# Reshaping a minibinder against a single-stranded DNA-binding protein

Our target was a single-stranded DNA-binding protein from Ecdysozoa, of a family that shields exposed DNA strands. The site lay across several β-strands and their adjoining loops, offering exposed backbone, charged side chains and hydrophobic patches.

Target sequence, possibly a single domain: MPKTFLFEALRATSQYTPRVEKSINQVTLLGRVGAEPQKRGSEEHPVVVFSLATHTNSRLTSGEVQQRTEWHRISVFKPLLRDAVYQYMGKGQRVFVQGRLMYGDIVDANGVQRSTTTIVADDVIFLSKSSAAAEPEVESA

Starting minibinder, 78 residues: GPDEEAERINRALRRELRWFLGPDIPLEGVRMVSFELRRDDDGDPVLAFYDRDGDEVLRIRSPARHLESYADSLREAL

Structure prediction before any mutation:
């Protein structure tokens, strides 16, 4: 039976979504927070932004090893995650981030277009305590 | 005066854009005194910035939820 017949049969059910092509937009980062997170936007459209450093080594043709640090700008929109990042994240903390790439562009006064890239966090896992952050005080009910 | 207010607005907008888009955004020579969230000719949301003459001097295209947060922050900074 050709695959076309199978797809036609599956369209008759409520669980089938024909012609939807799956894709993946996922970024995973493990690194250290560069500075205190910043809260921006408004009560209606809040966002928390922080930077994350990752390091790579590459070997030059000379045989030297060059270390590069790359900085990633992370935006957090999900309410509970955003609030946890703002309250608990501090400079130097080791964190795991899973998110998605989002693209935009800027056109300047001279008409020059440049791309922008932002990572939107879906999850952040704190792997170490920040040396700059105070621990939250535990209160009993 | 009007020139002092325009310069104050320009500095505030530049500072906020740096927070959202990073220090490398192309603002050299750009002076902004107003902005609006609007749609371009393709219907996509954009955040447009204007100089004192009303000429568009910078345009940012990004997902709508990002532009909404940017616009709100810009309004609160002024």
């Amino acid at each position: 039976m050709p695959k076309t017949f199978l797809f036609e049969a599956l369209r008759a059910t409520s669980q089938y979504t024909p012609r939807v092509e799956k894709s993946i937009n996922q970024v995973t980062l493990l690194g250290r927070v560069g500075a205190e997170p910043q809260k921006r936007g408004s009560e209606e459209h809040p966002v928390v932004v922080f930077s994350l450093a990752t390091h790579t080594n590459s070997r030059l043709t000379s045989g030297e090893v060059q270390q590069r640090t790359e900085w990633h700008r992370i935006s957090v929109f999900k309410p509970l995650l955003r609030d946890a990042v703002y309250q608990y994240m501090g400079k130097g903390q080791r964190v795991f981030v899973q998110g998605r790439l989002m693209y935009g562009d800027i056109v300047d006064a001279n008409g020059v277009q440049r791309s922008t890239t932002t990572i939107v966090a879906d999850d952040v896992i704190f792997l170490s305590k920040s040396s700059a952050a105070a621990e939250p005080e535990v209160e009993s009910a | 005066g009007p020139d002092e207010e325009a310069e104050r607005i320009n500095r505030a907008l530049r500072r906020e854009l740096r927070w959202f888009l990073g220090p490398d955004i192309p603002l050299e020579g750009v002076r902004m005194v107003s902005f609006e969230l609007r749609r371009d000719d393709d219907g996509d949301p954009v955040l447009a910035f204007y100089d004192r003459d009303g000429d568009e001097v910078l345009r940012i295209r990004s997902p709508a939820r990002h532009l909404e947060s940017y616009a709100d922050s810009l309004r609160e900074a002024l």

Every structure and binding outcome here was computed, and none was measured.

At the start, the binder's first helix lay against target Q38, R40 and R73. Its third strand paired with the target backbone from D105 to A109, while its second helix ran from target F77 and M102 to the loop spanning G41 to H45. A script made replacements in the binder, and each variant was compared with the incumbent, the best design up to that point.

## 1. L58W

Bottom line on L58W: poorer predicted binding. Leucine, on the binder's third strand, had rested against target I106 and D108, whereas tryptophan reached only I106. The bulky ring probably fitted less well beside the paired strands.

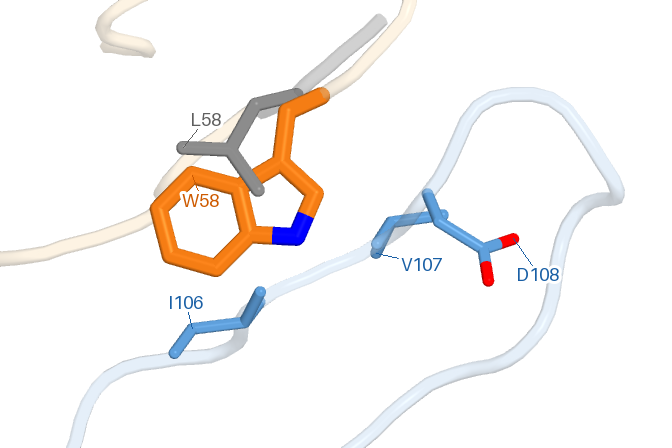
L58W beside target I106, V107 and D108, with the old side chain gray, the new one orange and target residues blue. These views use one predicted model apiece and draw its polar contacts as dashes; the discussion ignores those that don't recur across predictions.

## 2. V57F+S69N

In the model, V57F+S69N rendered the binder far less sticky toward the target. V57 had paired backbones with target A109, and S69, on the second helix, had hydrogen-bonded to the backbone of target H45. The variant could not be placed reliably, leaving the responsible replacement unknown.

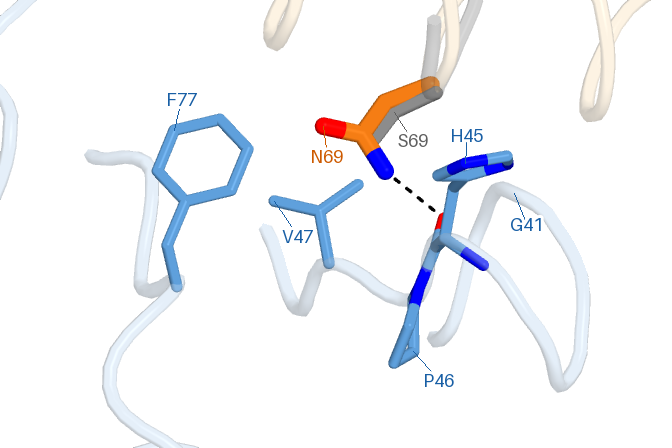
S69N with target G41, H45, P46, V47 and F77.

## 3. P26I+S69H

With P26I+S69H applied, predicted binding was reduced. The loop proline had leaned on target I106 and R114. Losing its rigidity or crowding serine's place beside target H45 might have mattered, but the binding geometry was too uncertain to tell.

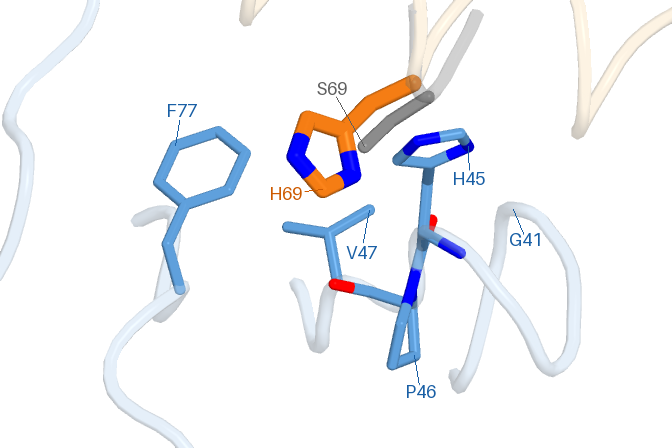
S69H near target G41, H45, P46, V47 and F77.

## 4. R65E

The R65E variant's predicted engagement with the target remained about steady. Arginine, on the second helix, had sat near the similarly positive target R100, while glutamate merely grazed target F77. Removing that apparent repulsion brought no clear benefit, so the starting design stayed the incumbent.

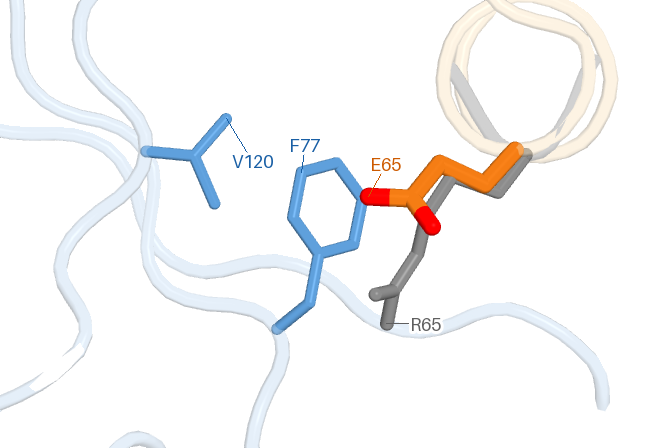
R65E alongside target F77 and V120.

## 5. R18I+H66T

With R18I+H66T, the binder was predicted to hold the target less tightly. On the first helix, isoleucine gave up arginine's faint contact with target R73. On the second, H66 had covered target F77, M102 and T118, but threonine reached only M102. That shrunken footprint seemed the likelier cause.

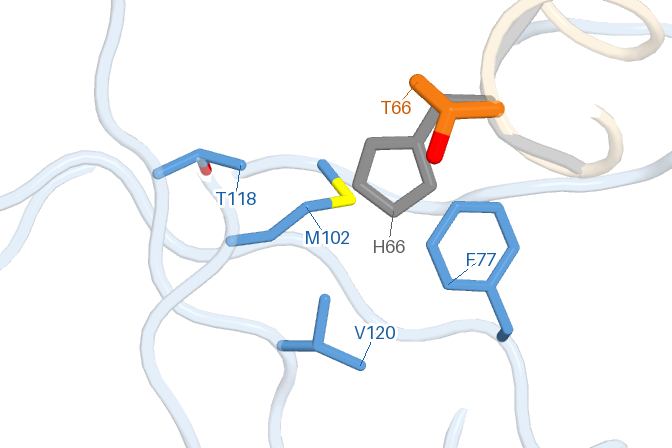
H66T facing target F77, M102, T118 and V120.

## 6. E16L+V30L

Bottom line on E16L+V30L: much poorer predicted binding. E16, on the first helix, had formed a salt bridge with target R40, which leucine cannot do. Loop residue V30 had made no lasting target contact. The lost charge was therefore a reasonable suspect, although no dependable complex emerged.

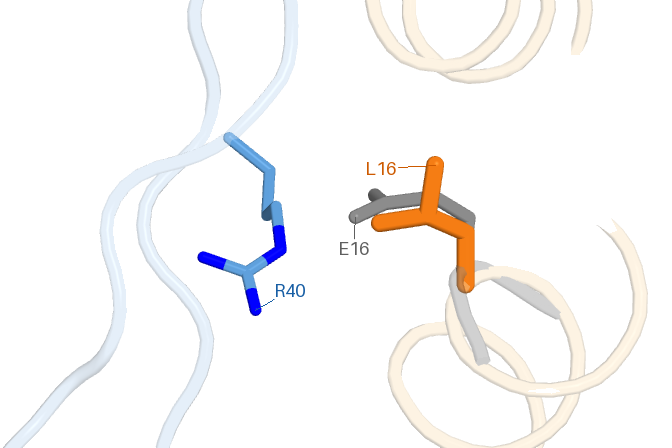
E16L near target R40, with the variant overlaid on the earlier design's pose.

## 7. E16N+S69V

E16N+S69V rendered the modelled binder far less sticky. Asparagine lacks the charge that had paired with target R40, and valine lacks the hydroxyl suited to the backbone of target H45. Either loss could have hurt, and the binder's position again remained unresolved.

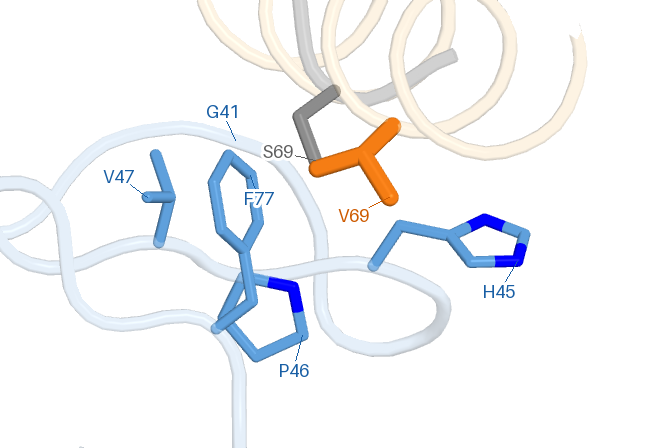
S69V among target G41, H45, P46, V47 and F77.

## 8. I60Q

With I60Q applied, predicted binding was roughly maintained. Isoleucine, on the third strand, had only brushed target D105 and I106. Glutamine settled against I106, and binder R65 was no longer close to target R100. Neither shift yielded a clear gain, so the incumbent stood.

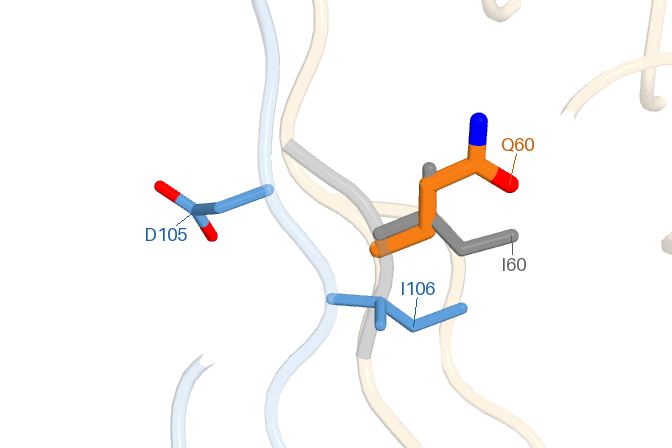
I60Q next to target D105 and I106.

## 9. R59Q+R61E

The R59Q+R61E variant's predicted engagement faded sharply. These strand arginines had paired backbones with target V107 and D105 respectively, and R61 had also formed a salt bridge with D105. Glutamate there would probably repel the aspartate, though the model gave no trustworthy arrangement to confirm it.

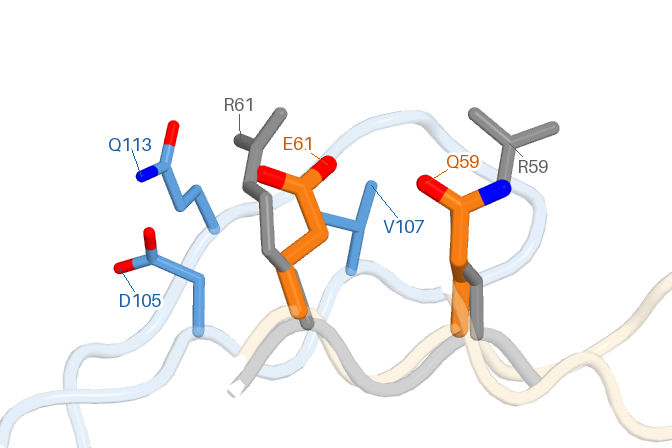
R59Q+R61E with target D105, V107 and Q113.

## 10. S62Q+E76Q

With S62Q+E76Q, the binder was predicted to hold the target more tightly. Loop residue S62 had skimmed target G104, whereas the longer glutamine hydrogen-bonded to target T116. On the second helix, Q76 turned a marginal contact with target G41 into a hydrogen bond to its backbone, plausibly because an amide can donate where a carboxylate cannot. The pair shared the credit and entered the new incumbent.

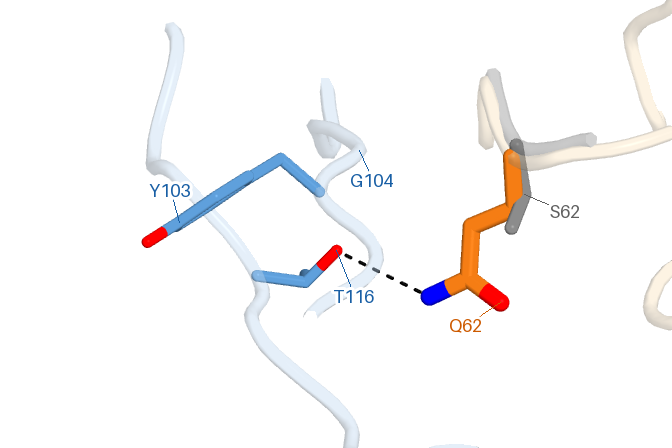
S62Q beside target Y103, G104 and T116.

## 11. F20W

Bottom line on F20W: improved predicted binding. Phenylalanine, on the first helix, had lain against target R40. Tryptophan gave up that contact, and its backbone hydrogen-bonded to target R73. Because the bond came from the backbone, the larger ring may have helped indirectly by reseating the helix. W20 was carried forward.

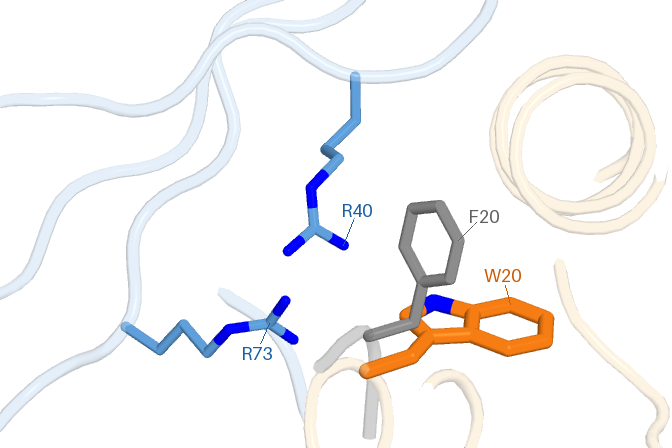
F20W with target R40 and R73.

## 12. R65K+D72E

In the model, R65K+D72E rendered the binder far less sticky. Lysine preserved the contact R65 had by then made with target F77. On the same helix, E72 still touched target G41 and S42 but lost aspartate's hydrogen bonds to S42 and H45. The extra methylene probably misplaced the carboxylate, and added contacts from binder H66 and S73 did not compensate.

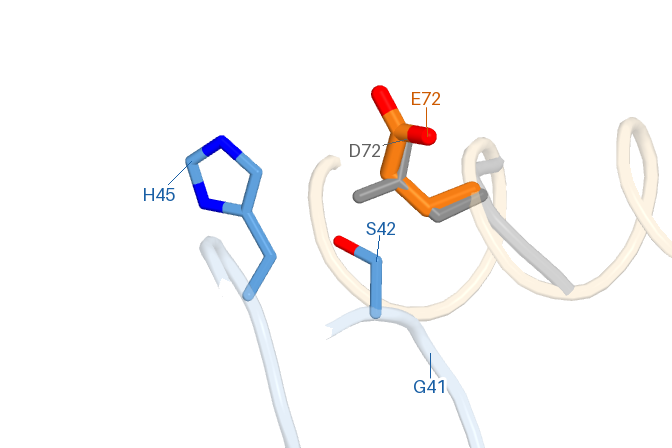
D72E against target G41, S42 and H45.

## 13. W20S+R65K

With W20S+R65K applied, predicted binding was reduced. Serine lost the backbone hydrogen bond to target R73, and neighbouring binder L21 came away from target I106. Since K65 still met target F77, I would suspect the missing tryptophan, although lysine was never tested alone.

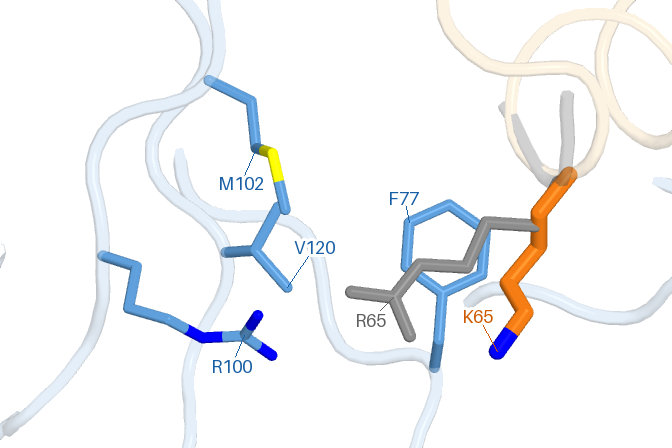
R65K near target F77, R100, M102 and V120.

## 14. I25V+L58T

The I25V+L58T variant's predicted engagement faded. Binder L21, I25 and L58 had clustered around target I106. The shorter valine hardly reached it, while T58 and L21 lost contact. Threonine hydrogen-bonded to the backbone of target V107, and binder R59 leaned on that valine, but these gains apparently could not replace the hydrophobic cover.

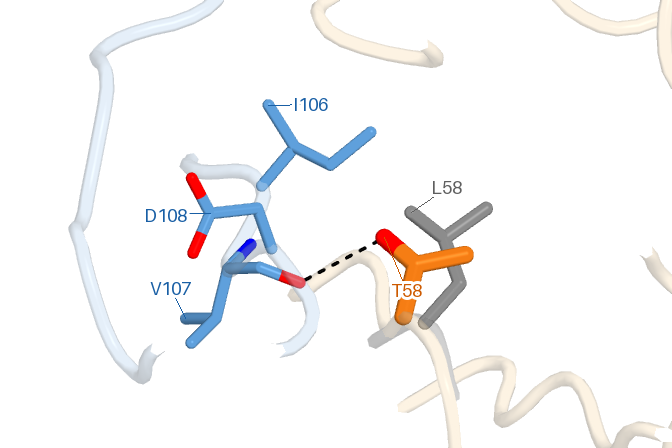
L58T beside target I106, V107 and D108.

## 15. R65Y+H66M

With R65Y+H66M, the binder was expected to hold the target more tightly. Tyrosine kept the contact with target F77 without placing a positive charge near R100. Methionine touched target F77, M102 and T118, whereas the incumbent's histidine had missed M102. Since R65E had changed little, better hydrophobic fit seemed a likelier explanation than charge relief alone. Both replacements joined the incumbent.

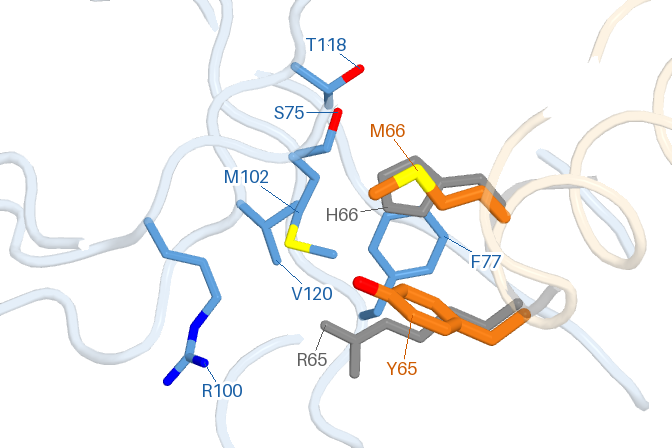
R65Y+H66M with target S75, F77, R100, M102, T118 and V120.

## 16. A12I+W20F

Bottom line on A12I+W20F: poorer predicted binding. Neither alanine nor isoleucine at first-helix position 12 held any contact with the target. Phenylalanine returned to target R40, which binder S73 also touched, but the backbone bond to R73 and binder L21's contact with I106 disappeared. This fitted the earlier preference for tryptophan.

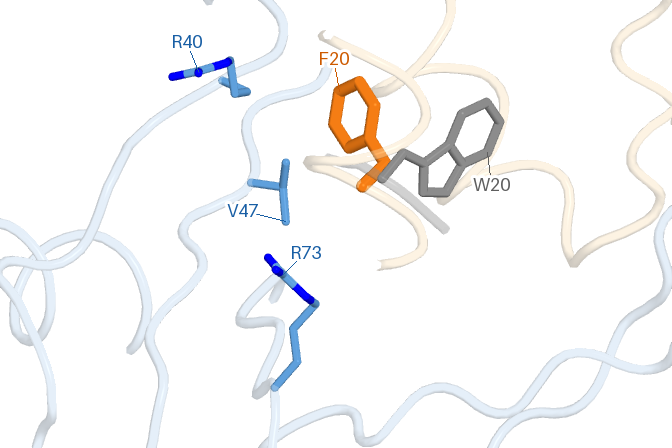
W20F near target R40, V47 and R73.

## 17. Y65V+S69Y

Y65V+S69Y rendered the modelled binder far less sticky. Valine fell short of target F77. Y69 spread over target H45, P46, V47 and F77 but lost serine's hydrogen bond to the H45 backbone. Binder E68 also left H45, and Q76 lost its bond to target G41, suggesting that the bulky ring had displaced the second helix.

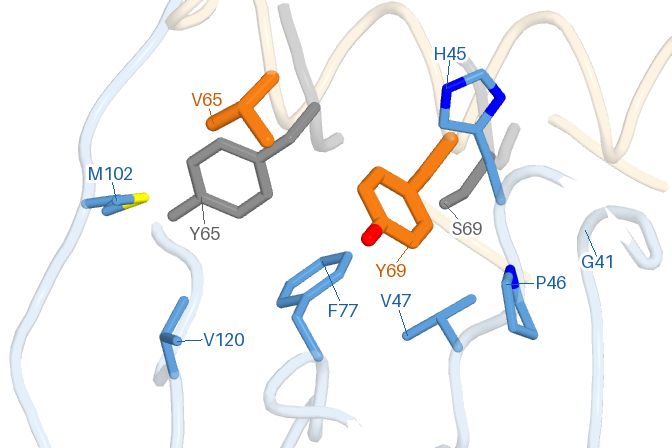
Y65V+S69Y with target G41, H45, P46, V47, F77, M102 and V120.

## 18. Q62A+S69L

With Q62A+S69L applied, predicted binding was greatly reduced. Alanine surrendered the hydrogen bond to target T116. Leucine touched target V47 and F77 but abandoned H45. Binder W20 and L21 gained contacts elsewhere, yet these apparently could not offset the lost hydrogen bonds.

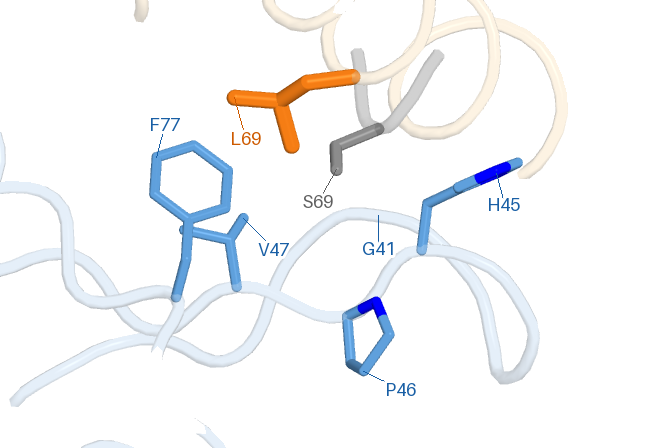
S69L near target G41, H45, P46, V47 and F77.

## 19. L58E+R61Q

The L58E+R61Q variant's predicted engagement faded steeply. E58 touched target I106 and D108 and gained a salt bridge with R114. Q61 kept its backbone pairing with target D105 but lost the side-chain contact and salt bridge. In the binder's loop, D24 released target R114 and P26 left I106. The new charge pair evidently did not repay those losses.

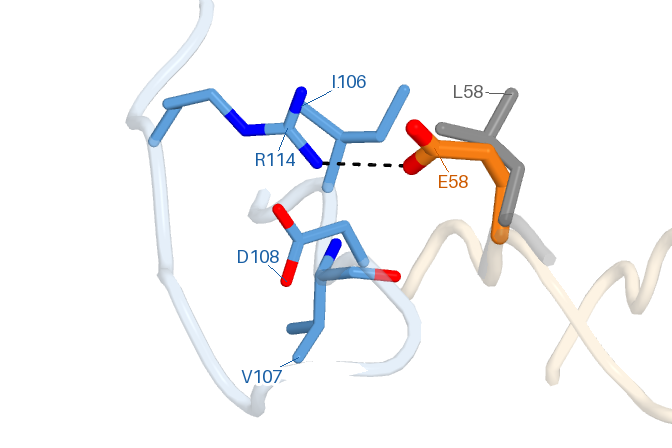
L58E with target I106, V107, D108 and R114.

## What this target wanted from a binder

The best design was variant 15, carrying F20W+S62Q+R65Y+H66M+E76Q. Its predicted binding was far better than at the start, and its interface was modelled with confidence.

Final sequence: GPDEEAERINRALRRELRWWLGPDIPLEGVRMVSFELRRDDDGDPVLAFYDRDGDEVLRIRQPAYMLESYADSLRQAL

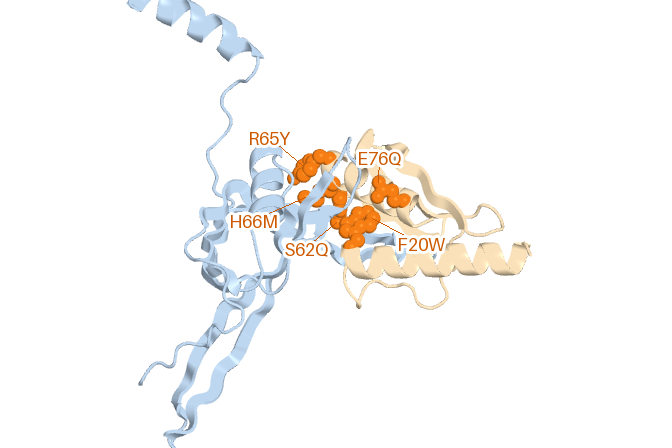
The whole final complex, with the target pale blue, the binder pale orange and side chains that differ from the start as orange spheres.

Along the binder's third strand, the predictions favored backbone pairing through V57, R59 and R61, with a positive side chain at 61 facing target D105. They favored hydrophobic cover of target I106 from binder L21, I25, P26 and L58, where leucine fared better than the bulkier or polar alternatives tried.

On the first helix, they favored an acidic residue at 16 for target R40 and tryptophan at 20, next to W19, with both tryptophan backbones bonding to target R73. On the second, they favored an aromatic ring at 65 and a flexible hydrophobic chain at 66 over the patch around target F77 and M102.

The polar contacts seemed to depend on reach: glutamine at 62 for target T116 and at 76 for G41, but short S69 and D72 for the loop around H45. Every variant that enlarged 69 or 72 was predicted to bind worse, though each carried a second replacement. Above all, the predictions argued against giving up these well-placed hydrogen bonds and salt bridges for extra bulk.